# Engineering a minibinder against a head-tail connector protein

The target is a head-tail connector protein from Hymenobacter, or possibly one domain of it: MPLPITLADAKAQCRIPDRDTAEDALLQSYLVVAGAVFEKLSKRSFDATGDEALTAGELAIAGQWLLLMVAHLYDTRQPVITDVRAVSVEVPKTLDFLMDLIRVPSL

The starting design is an 80-residue minibinder: SDFPEGYREFLEENKDVPNLQNSATVGAFYLKERIKDPERAEEIERRFFRVAAEIAEEGEENLDRHIDALVEVARDAASN

Here is the predicted structure of the unmutated complex.
Amino acid sequence: MPLPITLADAKAQCRIPDRDTAEDALLQSYLVVAGAVFEKLSKRSFDATGDEALTAGELAIAGQWLLLMVAHLYDTRQPVITDVRAVSVEVPKTLDFLMDLIRVPSL
Amino acid sequence: SDFPEGYREFLEENKDVPNLQNSATVGAFYLKERIKDPERAEEIERRFFRVAAEIAEEGEENLDRHIDALVEVARDAASN
Repeated sequence: MPLPITLADAKAQCRIPDRDTAEDALLQSYLVVAGAVFEKLSKRSFDATGDEALTAGELAIAGQWLLLMVAHLYDTRQPVITDVRAVSVEVPKTLDFLMDLIRVPSL
Repeated sequence: SDFPEGYREFLEENKDVPNLQNSATVGAFYLKERIKDPERAEEIERRFFRVAAEIAEEGEENLDRHIDALVEVARDAASN
């Protein structure tokens, strides 16, 4: 399943005009990283089906989390990441509110 | 539930037009799933989106007032 936000949404969050495509590849890589970090921290998957799938409300929460996270990566000019397992990405504490609404405790 | 208080803190920490508009959507969808009466759930949802429309119209002015409005709707949704 695709992420609940698009490249255009991410560009708007970062105040980048739609016609300015110079950093599209970089922002796309940030979306991938943000999505991977979200799934790791939440113990939820965008690919889940049935009872484990994110509800419409949970997708809205995840969408806001992703937008704020992508903007954070962009503001700090994080390098492009080729192995998400090796990444130690600092997640802003303000995002804990959103994460706490959907997090499944670790087993 | 401490949702209204945590919501206020989050809104204060992320006080700009895009975040407040997105947060109205978050509030609406999160809280309406916790309301058993469908008519009340729809009213709460309409109230959140009415605030979002006001934010869009006014822009960066009166963000403190918009935060108060969003939190008020959240508190009403949390009370029976």

The site is largely helical. Target residues Ile61, Leu68, Phe97, Leu98 and Leu101 offer nonpolar surface, while Thr55, Gln64 and Thr94 offer hydrogen bonds. The binder's first helix brings Phe3, Tyr7 and Phe10 against target Phe97, and its second helix runs along the target from Gln64 to Thr55.

All structures and binding effects described here are computed predictions rather than measurements. Each mutant is made from and compared with the template, the best design so far.

## 1. Asparagine 22 to isoleucine and serine 23 to alanine

This double mutant ranks far worse than the starting design. In the template's second helix, Asn22 rests against target Gln64 and Ser23 hydrogen-bonds to it. With both made nonpolar, the binder cannot be placed reliably. The target's amide may need polar neighbours, although the two effects cannot be separated here. Neither mutation is kept.

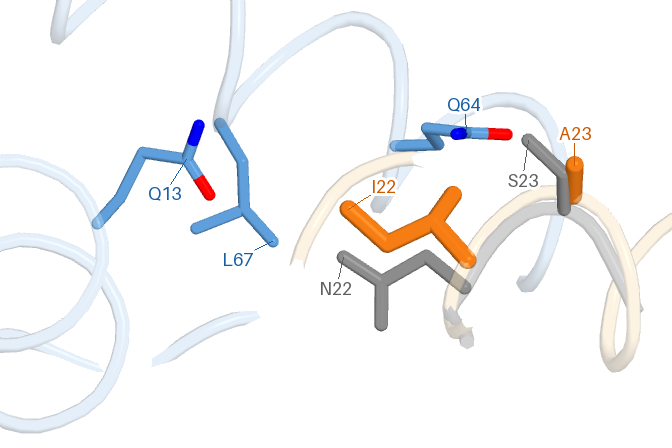
Asparagine 22 to isoleucine and serine 23 to alanine, laid onto the template's pose near target Gln13, Gln64 and Leu67, with old side chains gray, new ones orange and target residues blue. These views use one predicted model apiece and draw its polar contacts as dashes; the discussion ignores those that don't recur across predictions.

## 2. Phenylalanine 29 to valine

Predicted affinity rises with valine at this second-helix position. Binder Phe29 lies against target Gly57 and Ala60, whereas Val29 meets Gly57 and Ile61. Binder Val26 also gains contact with target Leu98. A compact side chain may let the helices settle together more easily than a bulky ring does. This mutant becomes the template.

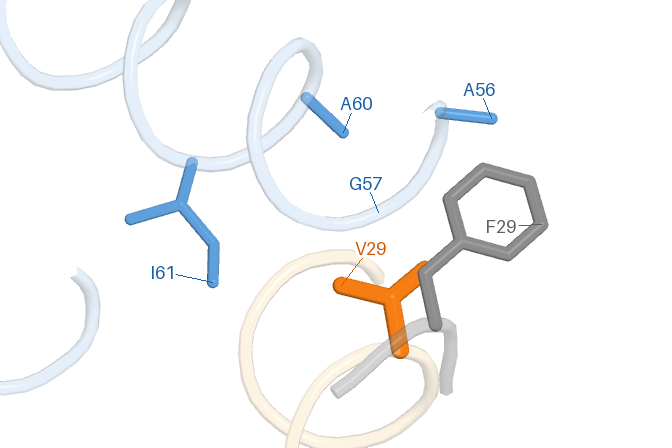
Phenylalanine 29 to valine, beside target Ala56, Gly57, Ala60 and Ile61.

## 3. Glycine 6 to phenylalanine and asparagine 19 to leucine

Together these mutations are predicted to be strongly deleterious. Binder Gly6, in the first helix, only grazes target Phe97, while Asn19, in the second, hydrogen-bonds to target Gln13. The mutant yields no dependable model of the complex. Leucine cannot make that bond, and the new ring might crowd the interface, so either could be responsible. The template stands.

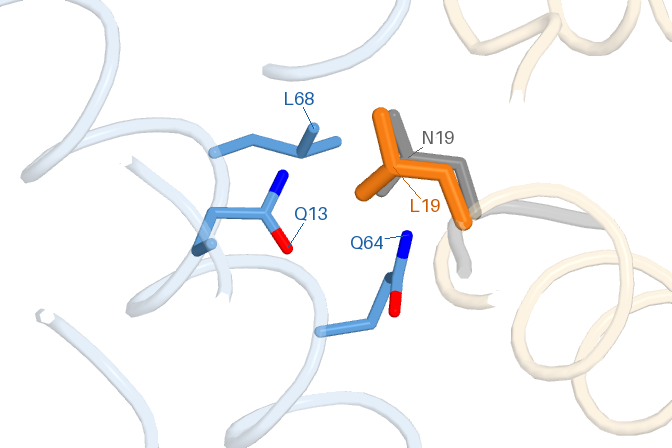
Asparagine 19 to leucine, with target Gln13, Gln64 and Leu68.

## 4. Serine 23 to alanine

Made alone, this mutation is predicted to make binding far worse. In the current template Ser23 only brushes target Gln64, and Ala23 has no persistent target contact. So small a difference does not explain so large a loss, though it suggests that the hydroxyl matters and that its removal may have contributed in mutant 1. Serine stays.

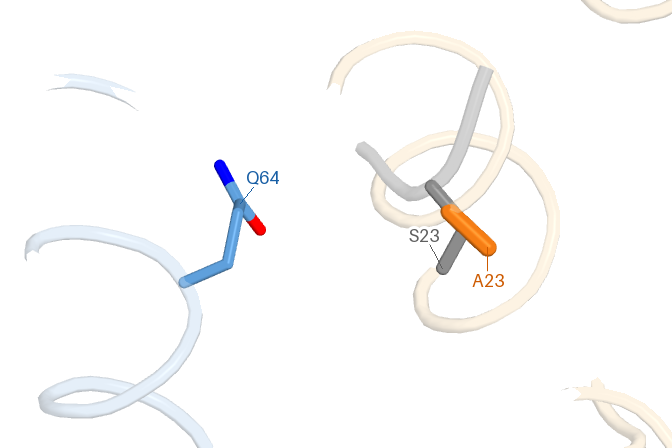
Serine 23 to alanine, next to target Gln64.

## 5. Valine 26 to alanine

The modelled interaction gets stronger with alanine here. Binder Val26 touches target Ile61, Gln64 and Leu98, while Ala26 sits against target Ala60. Further along the second helix, Val29 trades target Ile61 for Ala56, and binder Tyr30 gains contact with target Gly57 and a hydrogen bond to the backbone of target Leu101. Removing bulk seems to let neighbouring residues fit better. Ala26 is carried forward.

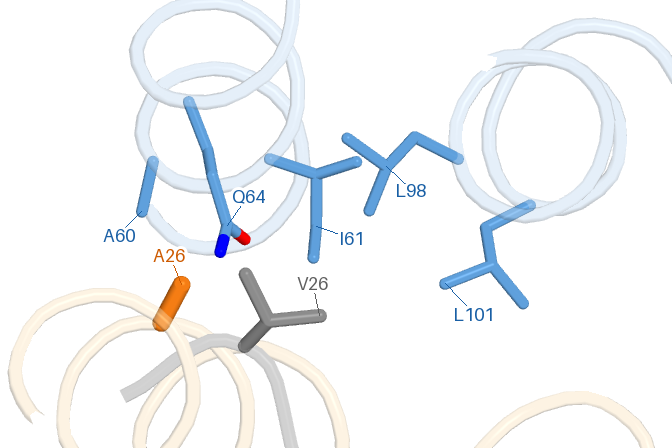
Valine 26 to alanine, among target Ala60, Ile61, Gln64 and Leu98.

## 6. Tyrosine 30 to glutamate

Predicted affinity falls sharply. Binder Tyr30 covers target Gly57, Ile61 and Leu101 and bonds to the Leu101 backbone, but with glutamate the binder's placement becomes uncertain. The likely cause is the exchange of a broad ring for a charge that is costly to bury against nonpolar surface. The template keeps tyrosine.

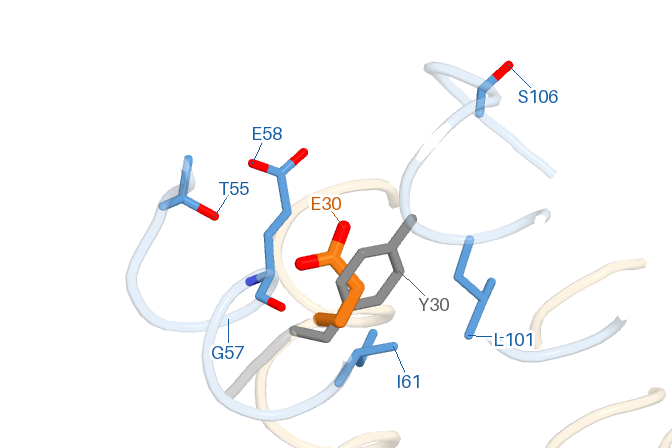
Tyrosine 30 to glutamate, facing target Gly57, Glu58, Ile61 and Leu101.

## 7. Phenylalanine 3 to tyrosine

This first-helix mutation is predicted to be neutral. Either ring lies against target Phe97 and Leu101, so the hydroxyl appears to be tolerated without adding anything useful. Binder Tyr30 picks up target Glu58, with no evident benefit. Phe3 is retained.

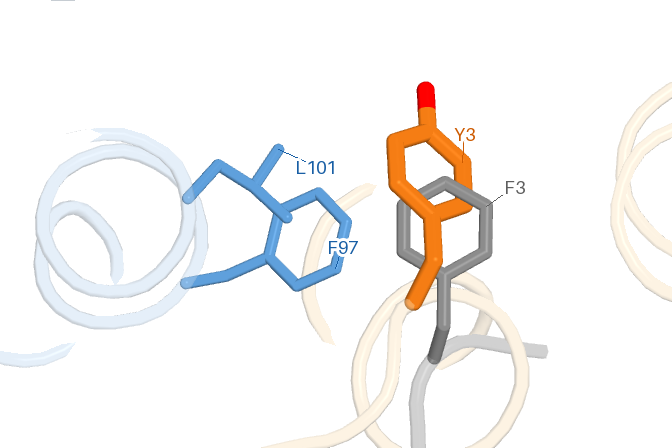
Phenylalanine 3 to tyrosine, against target Phe97 and Leu101.

## 8. Aspartate 2 to arginine

The mutant ranks about level with the template. Asp2, in the loop at the binder's amino terminus, makes no lasting target contact, and Arg2 only just reaches target Phe97. Reversing the charge probably matters little at such a peripheral position. The mutation is not adopted.

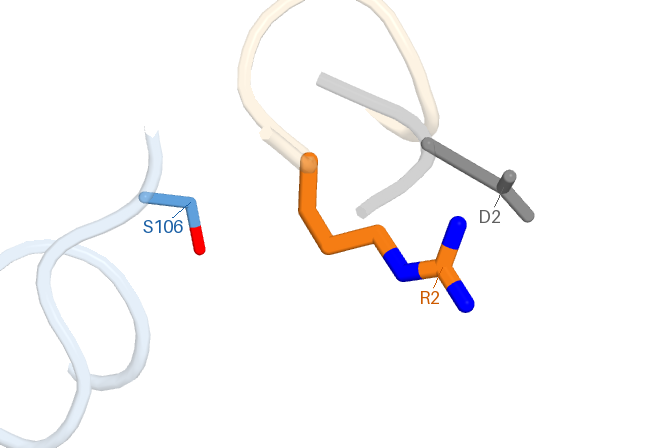
Aspartate 2 to arginine, shown with target Ser106.

## 9. Glutamate 33 to isoleucine

With isoleucine, the design is predicted to bind far worse. Glu33, in the binder's second helix, hydrogen-bonds to target Thr55 and the backbone of Ala56 and Gly57. A target helix begins here, and the free backbone NH groups at a helix start suit a carboxylate. Isoleucine cannot provide such a cap, which may be why no reliable bound arrangement emerges. Glu33 stays.

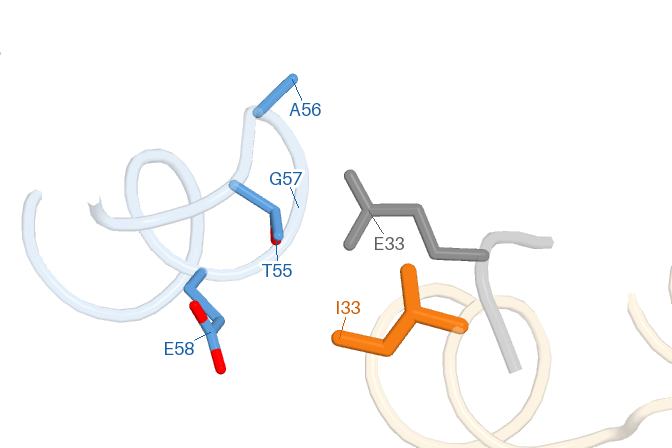
Glutamate 33 to isoleucine, by target Thr55, Ala56, Gly57 and Glu58.

## 10. Glycine 6 to arginine and glycine 27 to methionine

The pair is predicted to be beneficial. Neither binder glycine engages the target much. Now Arg6 lies along target Phe97 and forms a salt bridge with Asp100, while Met27 reaches from the binder's second helix to target Phe97 and Leu101. Binder Ala26 gains target Ile61, and binder Tyr30 gains target Glu58, although target Gln64 loses its packing with binder Asn22 and its hydrogen bond with Ser23.

Fuller coverage of the nonpolar patch plausibly outweighs these losses, but neither mutation can be credited alone. Both enter the template.

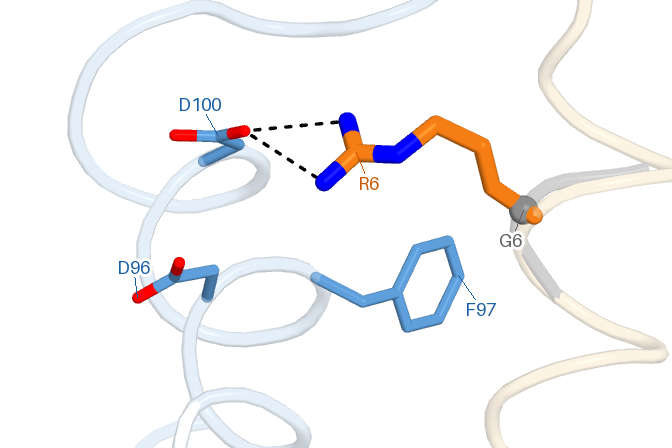
Glycine 6 to arginine, near target Asp96, Phe97 and Asp100.

## 11. Serine 23 to glycine and methionine 27 to glycine

The modelled interaction gets much weaker. Binder position 27 loses target Phe97 and Leu101, while position 23 still skims target Gln64. The binder shifts, so that its Asn19 no longer bonds to target Gln13 and its Ala26 leaves target Ala60 and Ile61. New contacts from binder Asn22 to target Gln64 and from binder Val29 to target Ile61 do not compensate. Lost methionine packing, the missing hydroxyl and glycine's tendency to loosen helices could all contribute. Both mutations are discarded.

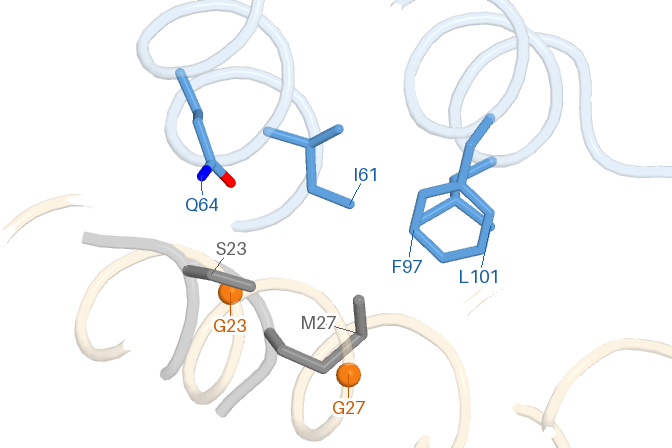
Serine 23 and methionine 27 each changed to glycine, with target Ile61, Gln64, Phe97 and Leu101.

## 12. Valine 29 to isoleucine

Predicted affinity hardly changes. Both side chains rest on target Ala56 and Gly57, and the extra carbon finds no new partner. Taken with mutant 2, this suggests that a modest branched side chain suffices here. Val29 remains.

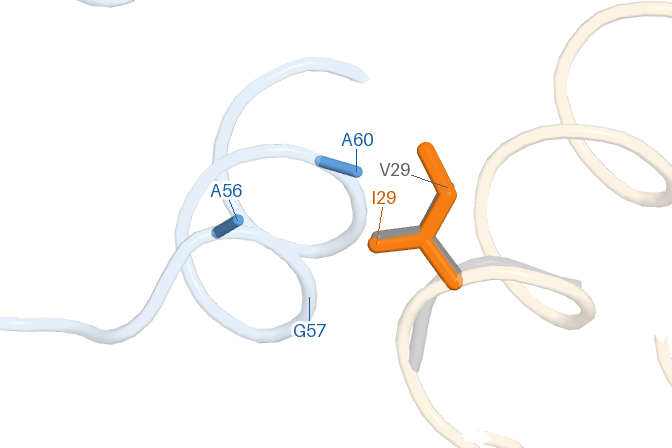
Valine 29 to isoleucine, over target Ala56, Gly57 and Ala60.

## 13. Asparagine 14 to glutamine and serine 23 to tyrosine

This combination ranks worse. Asn14, in the loop between the binder's first two helices, touches target Leu68 and hydrogen-bonds to Thr94, whereas glutamine keeps only the Leu68 contact. Binder Tyr23 presses against target Gln64 and Leu68, but Gln64 loses its contact with binder Phe10 and its backbone hydrogen bond with binder Asn19. The bond from binder Glu13 to target Thr94 also disappears. One or both larger side chains may disturb this polar network, and neither is kept.

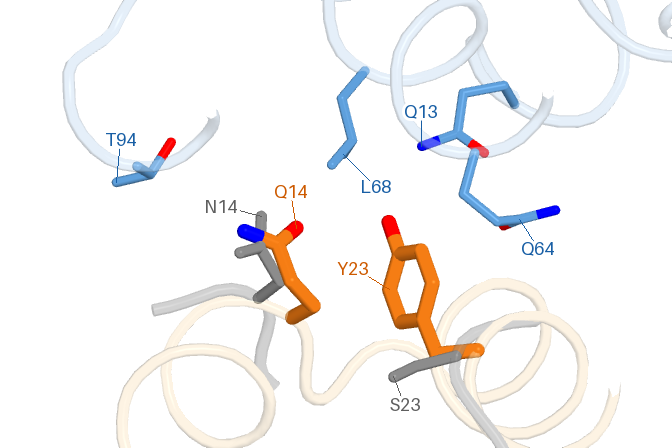
Asparagine 14 to glutamine and serine 23 to tyrosine, around target Gln13, Gln64, Leu68 and Thr94.

## 14. Glutamate 13 to isoleucine

The mutant is predicted to bind about as well as the template. Glu13, late in the binder's first helix, both touches and hydrogen-bonds to target Thr94. Isoleucine preserves only the packing. Unlike the bonds of binder Glu33, this one appears dispensable, perhaps because water competes for it. The template is unchanged.

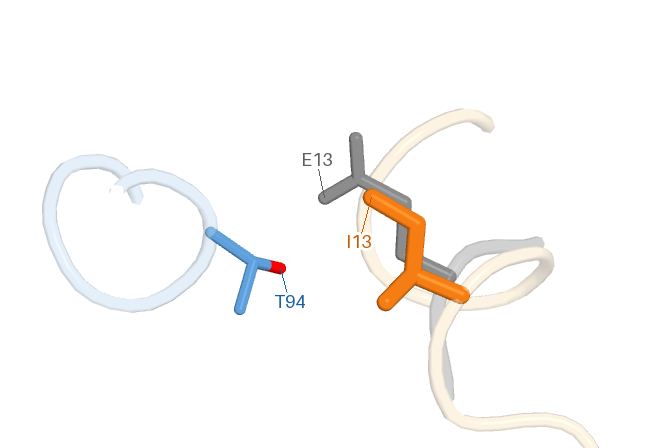
Glutamate 13 to isoleucine, beside target Thr94.

## 15. Arginine 6 to asparagine

The modelled interaction holds roughly steady. Binder Asn6 still meets target Phe97, but the salt bridge to target Asp100 is gone, and binder Phe3 loses target Leu101. The bridge therefore seems inessential. The gain in mutant 10 may instead reflect packing by Met27, by position 6 or by both. Arg6 stays.

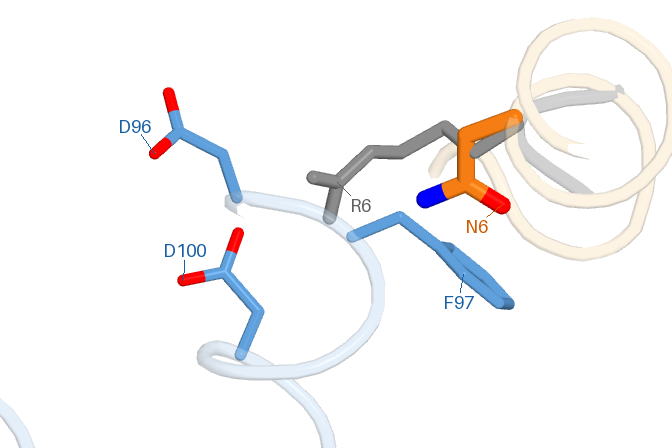
Arginine 6 to asparagine, with target Asp96, Phe97 and Asp100.

## 16. Glutamate 13 to histidine

Histidine is predicted to be neutral here. It stays in contact with target Thr94, although neither binder position 13 nor Asn14 now hydrogen-bonds to that residue. This suggests that losing the same bonds is not enough to explain mutant 13. The template keeps Glu13.

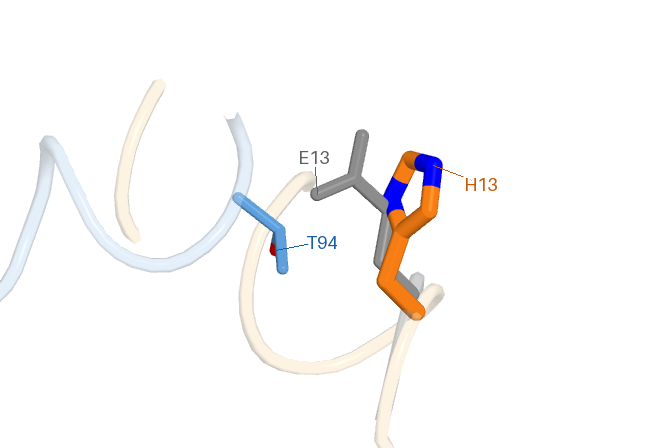
Glutamate 13 to histidine, next to target Thr94.

## 17. Tyrosine 30 to phenylalanine

The ranking is essentially unchanged. Binder Phe30 covers target Gly57, Glu58, Ile61 and Leu101 as tyrosine does, but lacks the hydroxyl to bond to the Leu101 backbone. Binder Arg34 gains hydrogen bonds to the backbone of target Leu101 and Pro105. The ring appears to matter most, though Arg34 may be masking the loss of the hydroxyl. Tyr30 is retained.

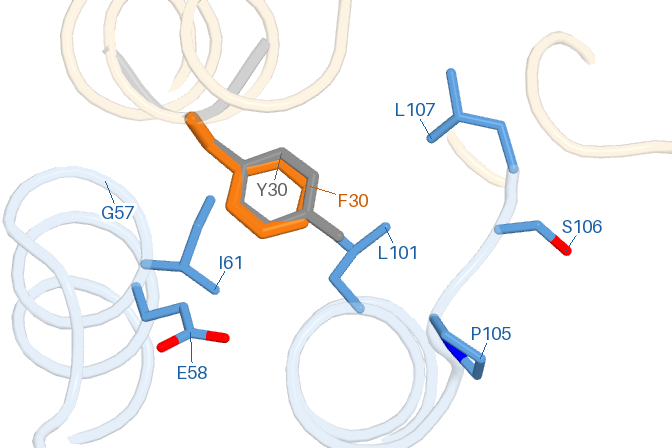
Tyrosine 30 to phenylalanine, among target Gly57, Glu58, Ile61, Leu101 and Pro105.

## The final design and what the target wants

The best design overall is mutant 10, which ranks far better than the start. It carries glycine 6 to arginine, valine 26 to alanine, glycine 27 to methionine and phenylalanine 29 to valine, and its interface is predicted with confidence.

Its sequence is: SDFPERYREFLEENKDVPNLQNSATAMAVYLKERIKDPERAEEIERRFFRVAAEIAEEGEENLDRHIDALVEVARDAASN

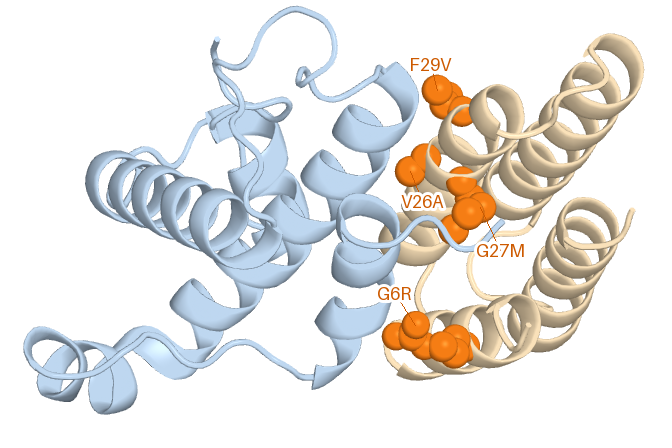
The final complex, with the target pale blue, the binder pale orange and side chains that differ from the start as orange spheres.

The predictions favor a binder that covers the nonpolar patch around target Phe97 and Leu101. Aromatic residues at binder positions 3, 7 and 10 do this together with methionine at 27, though positions 7 and 10 are untested by mutation. At position 6, arginine and asparagine serve about equally.

Against the target helix from Ala56 to Ile61, the predictions favor alanine at binder position 26, valine or isoleucine at 29, an aromatic ring at 30 and glutamate at 33 to cap the helix. Near target Gln13 and Gln64, they favor keeping small polar binder residues, most clearly Ser23 and, on the evidence of double mutants only, Asn19. Binder positions 2 and 13 tolerate the replacements tried.

The changes to avoid, by these predictions, are restoring the original bulk at 26 or 29, putting a negative charge in place of the ring at 30, making position 33 nonpolar and replacing the serine at 23.